Client: Which surface does this nanobody cover on its target, a cold shock domain-containing protein from Piscirickettsiaceae?

Target: MKNMKFQGKVLNWNDEKGFGFVEPNGGGKRAFVHIKAFKPRSRRPVNGEIIVYELVQDNNNRYKAENIQFARDARHLKKRSQAKKRQSLG

Starting nanobody: QVQLQESGGGLVQPGGSLRLSCAASGTTLKNKYLGWYRQAPGKERELVASIYPDGVTQYAESVEGRFTISRDNVKNTLYLQMNSLKPEDTAMYYCRDEIDDSWGQGTQVTVSS

This is the structural model for those sequences.
Amino acid sequence: MKNMKFQGKVLNWNDEKGFGFVEPNGGGKRAFVHIKAFKPRSRRPVNGEIIVYELVQDNNNRYKAENIQFARDARHLKKRSQAKKRQSLG
Amino acid sequence: QVQLQESGGGLVQPGGSLRLSCAASGTTLKNKYLGWYRQAPGKERELVASIYPDGVTQYAESVEGRFTISRDNVKNTLYLQMNSLKPEDTAMYYCRDEIDDSWGQGTQVTVSS
């Protein structure tokens, strides 16, 4: 089954234990977020930060987020790549 | 030592109501991510309701509008109010501390005419 991409805000992030939740933009199911579900660009989430993710259900039908990216990191990666190109050309 | 103990199950007719309790000791339930689960014979255990640290609640579609999860921080107890019960709600019901992966022993709910 194809997984839709969702966007939402990080809530109640527990930095010591590496988990929190996501409140989806535009409504829908709140989901569990674990630090291990983030894609290769690892940094720690903060409350209110926007993430892009796939919504899945585990073996107990609990909603969780998978393949998580920070929306800001997607922009930062583009900006860093563009800045790196300008530096090497200049 | 964290202990969770469910109570309040029993035999009830379709359309009836029950309130399950989950008393906690060795921890506080305030600001915890908690859930009620159920398991019917021959089926996998499934999430029924969740309560998040900020008090927001969320339900399985099959029980939405009929069940209510709540938390009493003074009594350190998690509740599941079950209204409009159906035979399909027959199961062993468990409370769970979702982060510490602590489970109660369960309380049987049987809905039968």

Consultant: It covers strands bearing the target's aromatic F19, F21 and F32, bordered by basic K29, R30 and R62. Numbering is sequential along each chain, not an antibody scheme. All structures and effects of replacements here are computed, not measured.

Client: True or false: with D54G, the binder is predicted to bind less well than the starting design.

Consultant: True. The binder's D54, in CDR2, forms a salt bridge with target R30. Glycine has no side chain to supply that charge, and the variant has no reliable pose.

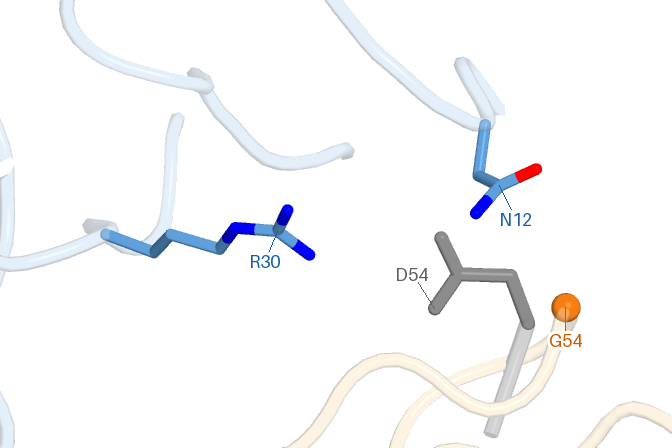
D54G near target N12 and R30, with the old side chain gray, the new one orange and target residues blue. Throughout, dashed lines are the polar contacts of just the one model drawn; the discussion ignores those that don't recur across predictions.

Client: What's D54E/Q58E likely to do to binding?

Consultant: Likely diminish it. Binder D54 pairs with target R30, while Q58, also in CDR2, lies against K29 and R30 and hydrogen-bonds to R30's backbone. Glutamates look suitable beside these basic residues, yet the pose becomes uncertain, and neither replacement can be blamed separately.

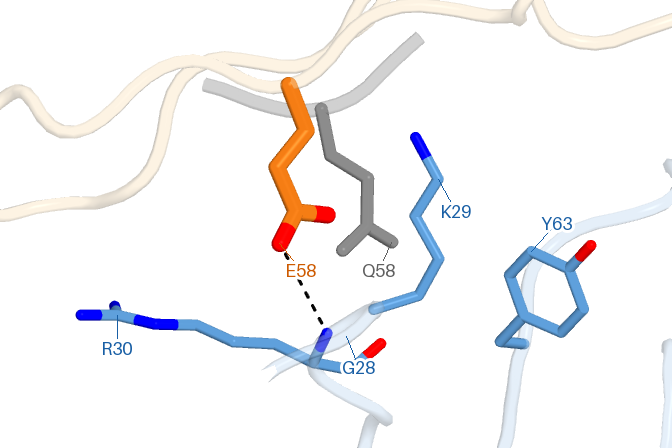
The Q58E replacement near target K29, R30 and Y63.

Client: Might Y52S make this a weaker binder?

Consultant: Yes, weaker in the prediction. The binder's Y52, in CDR2, rests against target F21 and R30 and hydrogen-bonds to R30's backbone. Serine keeps a hydroxyl but probably cannot reach as far, and no convincing pose emerges.

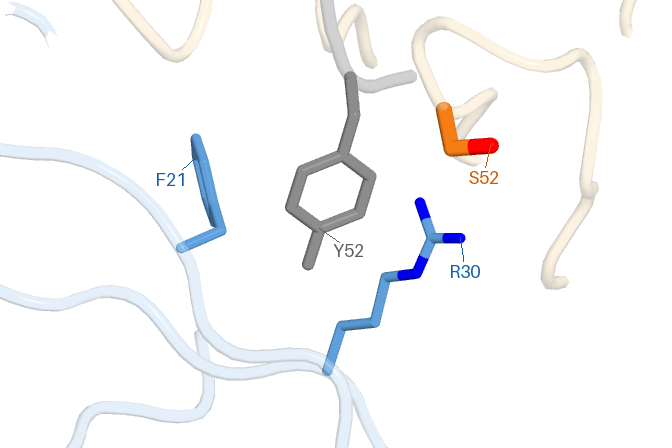
Y52S near target F21 and R30.

Client: What happens to binding if we go with Y52T?

Consultant: Predicted binding gets weaker, with no dependable placement. Threonine is slightly bulkier than serine but still offers no flat ring to target F21 and R30.

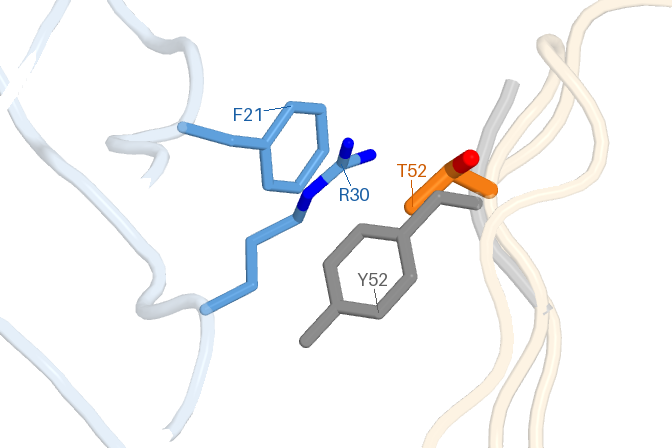
Y52T laid onto the earlier pose, near target F21 and R30.

Client: Which better describes the D54W variant: stronger than the best design so far, or weaker?

Consultant: Weaker, as modelled, and its pose is unsettled. Tryptophan can stack against arginine, but its bulk apparently does not substitute for aspartate's salt bridge to target R30.

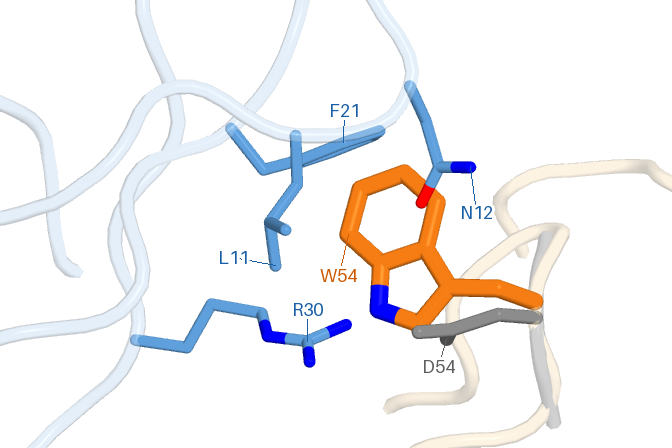
D54W laid onto the earlier pose, near target N12, F21 and R30.

Client: True or false: with Q58Y/Y59Q, predicted binding falls below the best design so far.

Consultant: True. Binder Q58 touches target K29 and R30, and neighbouring Y59 hydrogen-bonds to K29 through its own backbone. The swap leaves no trustworthy pose. Tyrosine may fit poorly at 58, but the two effects cannot be separated.

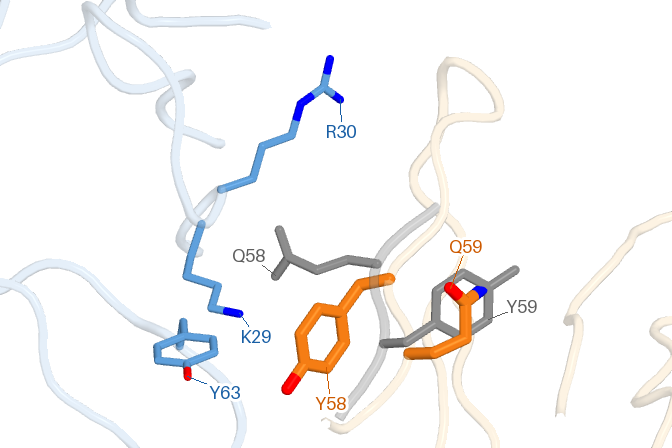
Q58Y/Y59Q near target K29, R30 and Y63.

Client: What's Y52E/E98L likely to do?

Consultant: Likely diminish binding. It removes both the binder's ring against target F21 and R30 and the salt bridge from E98, in CDR3, to target R62. Either loss could account for the uncertain pose.

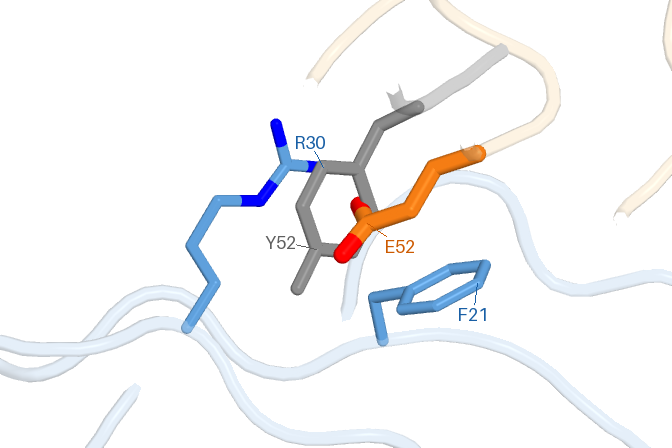
The Y52E replacement near target F21 and R30.

Client: Could you tell me whether I99M weakens binding?

Consultant: It is predicted to be about equivalent. The binder's I99, in CDR3, leans on target F19 and F32, whereas methionine makes a backbone hydrogen bond to K17. Binder E46 and P53 gain contacts with target N61 and N12, while Y33 leaves target F32 and R62, and Y52 loses its hydrogen bond. These shifts may cancel, and I99 stays.

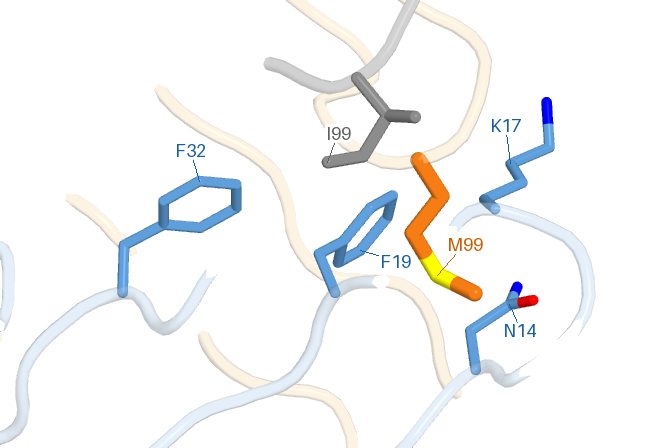
I99M near target K17, F19 and F32.

Client: What happens if we go with I99L?

Consultant: Computed binding gets weaker, without a reliable pose. Leucine is about as hydrophobic as isoleucine but branches differently, so shape may matter beside target F19 and F32.

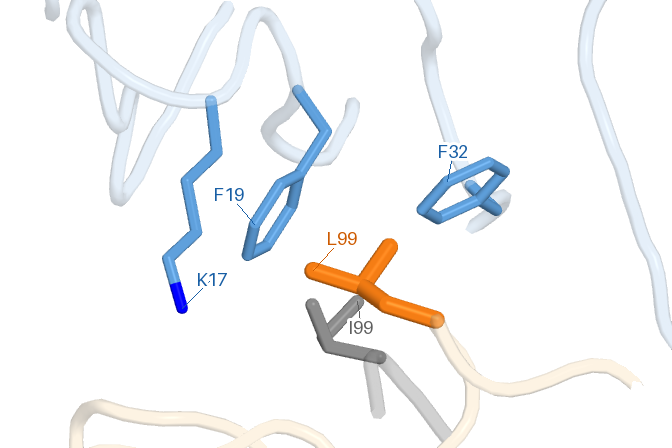
I99L near target K17, F19 and F32.

Client: Is the Y33F variant stronger than the best design so far, or weaker?

Consultant: Weaker, by prediction. The binder's Y33, in CDR1, nestles against target F21, F32 and R62. Phenylalanine removes only the hydroxyl, yet the pose becomes doubtful. That hydroxyl has no identified hydrogen bond to the target, so the contacts leave this unexplained.

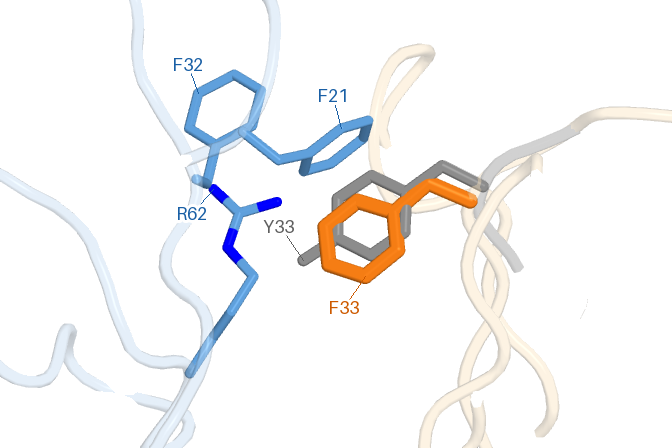
Y33F near target F21, F32 and R62.

Client: True or false: with Y52K, the binder is expected to bind less well.

Consultant: True, and no clear pose forms. Lysine gives up the ring against target F21 and would bring positive charge near R30, both plausible costs.

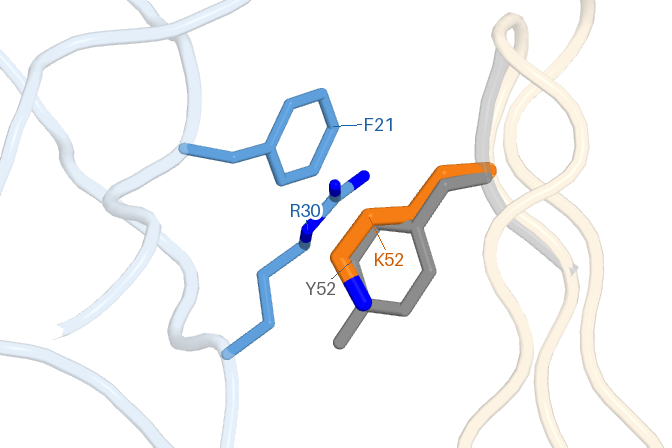
Y52K laid onto the earlier pose, near target F21 and R30.

Client: What's I99E likely to do to binding?

Consultant: Likely enhance it. Glutamate keeps isoleucine's contact with target F19, gives up F32 and adds a salt bridge to K17. That charge pairing probably drives the gain, even though binder Y52 loses its hydrogen bond to target R30. I99E is carried forward in the best design so far.

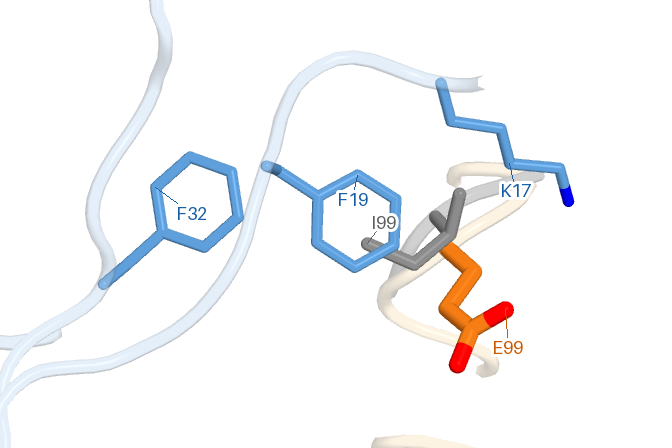
I99E near target K17, F19 and F32.

Client: I wonder whether Q58N makes this a weaker binder.

Consultant: Yes, weaker in the model. Asparagine keeps the amide but is one carbon shorter. It only grazes target K29 and R30 and loses the hydrogen bond to R30's backbone, suggesting that reach matters. The binder's framework R45 also loses a hydrogen bond to target N60.

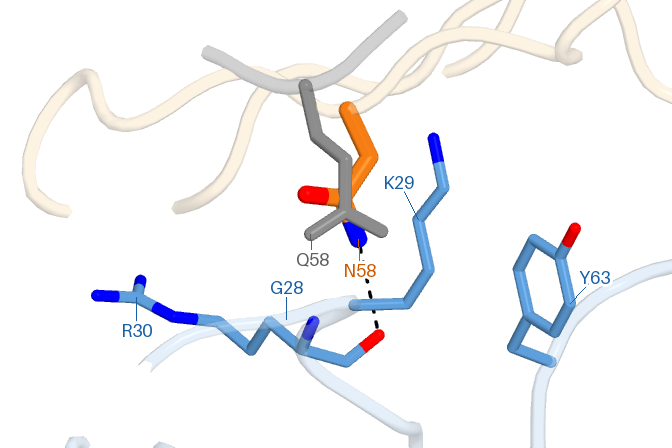
Q58N near target K29, R30 and Y63.

Client: What happens to binding with Y33R?

Consultant: It is predicted to get far weaker, with no credible pose. Arginine removes the ring lying against target F21 and F32 and would put positive charge beside R62, probably a poor match on both counts.

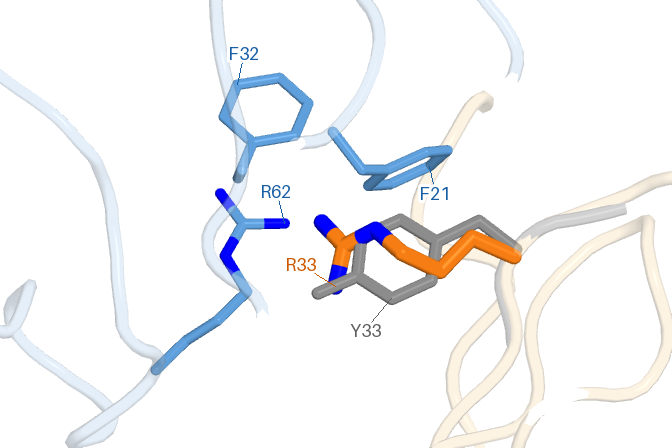
Y33R laid onto the earlier pose, near target F21, F32 and R62.

Client: Which better describes Y52F: stronger than the best design so far, or weaker?

Consultant: Far stronger, as predicted, so it is carried forward. Phenylalanine keeps tyrosine's contacts with target F21 and R30. The hydrogen bond from 52 is already absent after I99E, so dropping the hydroxyl may spare the cost of burying an unpaired polar group. Binder R45 now bonds to target N60 through backbone, and W103 loses contact with N60. The contacts alone hardly explain so large a gain.

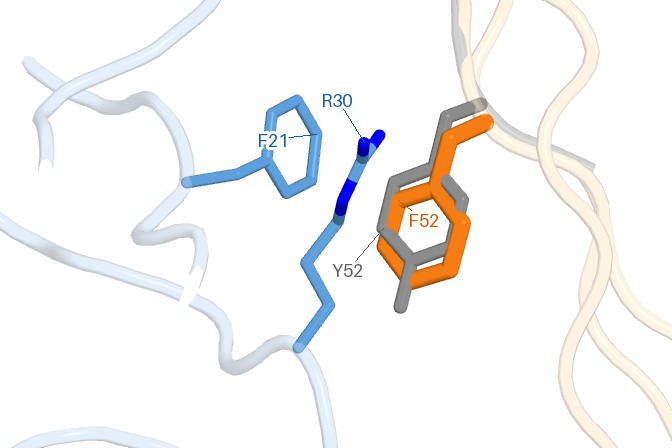
Y52F near target F21 and R30.

Client: True or false: V56E lowers predicted binding.

Consultant: True. At this CDR2 position, both valine and glutamate touch target R30, but the acid forms no salt bridge, and binder R45 loses its backbone bond to target N60. With binder D54 already paired to R30, another negative charge may be unhelpful.

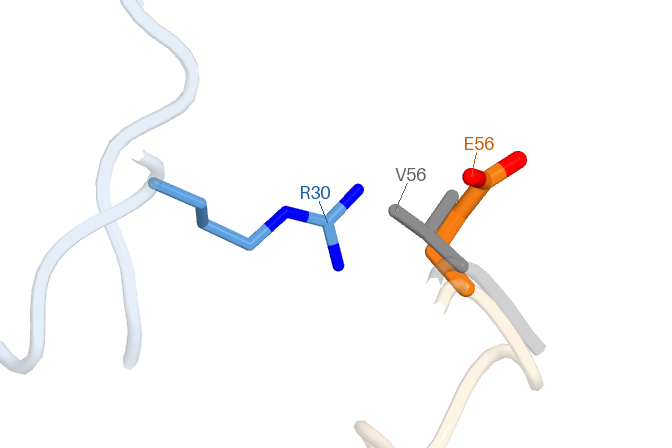
V56E near target R30.

Client: What's R96Q/E99R likely to do?

Consultant: Likely enhance binding, and both replacements are carried forward. The binder's R96, in CDR3, sits near the like-charged target R62; glutamine makes no lasting target contact and may relieve that repulsion. Position 99 trades contact with target F19 for a backbone hydrogen bond to R62. Binder Y33 loses contact with R62 and E98 its salt bridge there, while framework Y37 gains R62, E46 meets target N61, and R45 changes its bond to N60. Neither replacement earns the credit alone.

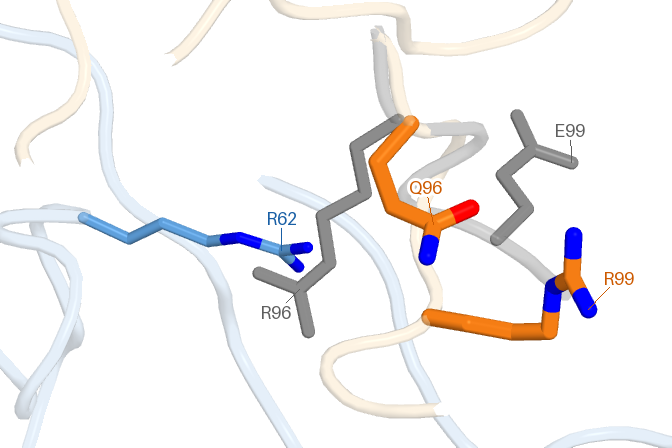
R96Q/E99R near target R62, with the old binder laid onto the new pose.

Client: Might Y59R make the binder weaker?

Consultant: Not weaker, just about equivalent in the prediction. Both residues hydrogen-bond to target K29 through the binder's backbone, which probably explains the tolerance. Y59 stays.

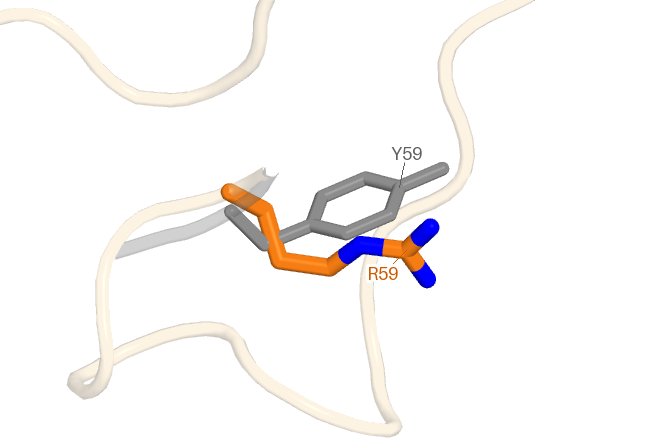
Y59R, with no target residue close enough to be drawn.

Client: What happens if we go with Q58E?

Consultant: Predicted binding gets weaker. Like glutamine, glutamate lies against target K29 and R30 and hydrogen-bonds to R30's backbone, so the contacts do not explain the decline. A charge may be costlier to bury here than an amide.

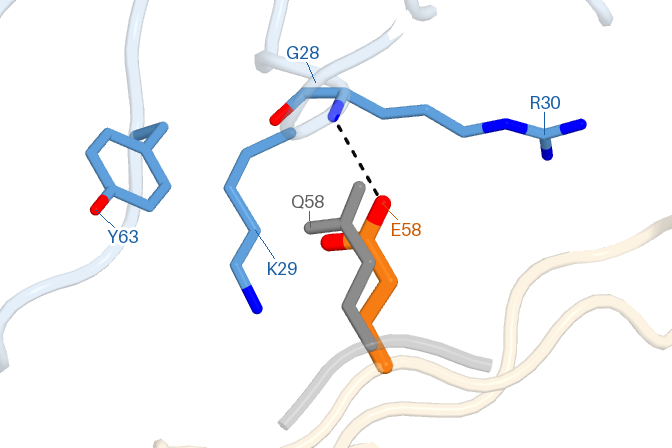
Q58E near target K29, R30 and Y63.

Client: Which design comes out best overall?

Consultant: The one carrying Y52F/R96Q/I99R. It is predicted to bind far better than the start, with a confidently modelled interface.

Final sequence: QVQLQESGGGLVQPGGSLRLSCAASGTTLKNKYLGWYRQAPGKERELVASIFPDGVTQYAESVEGRFTISRDNVKNTLYLQMNSLKPEDTAMYYCQDERDDSWGQGTQVTVSS

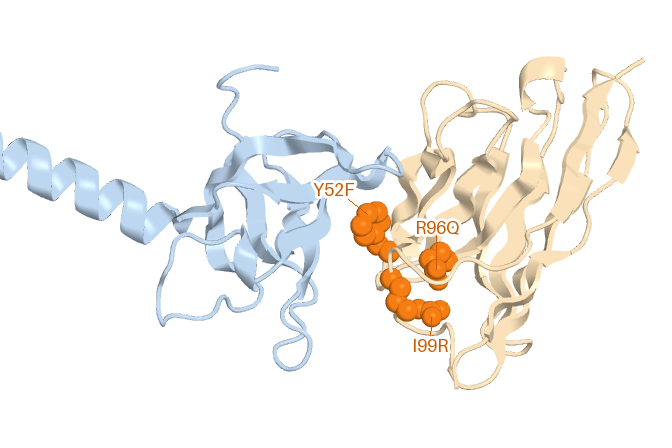
The whole final complex, with the target pale blue, the binder pale orange and side chains that differ from the start as orange spheres.

Client: So what does this target want from a binder?

Consultant: The predictions favor aromatic rings over target F21: tyrosine at binder position 33, which also covers F32, and phenylalanine at 52. Around target R30, they favor aspartate at 54, valine at 56 and glutamine at 58, while 59 works through its backbone and accepts tyrosine or arginine.

In CDR3, they favor Q96 and R99 together. In that design, binder E98 forms the salt bridge to target K17 and touches F19 and F32. Framework residues Y37, R45, E46, L47 and W103 cover target N60, N61 and R62.

They disfavor small or charged residues at 52, phenylalanine or arginine at 33, glycine or tryptophan at 54, asparagine at 58 and leucine at 99. Although this surface is basic, they also disfavor glutamate at 56 or 58, so reserve acids for places where they can form a salt bridge.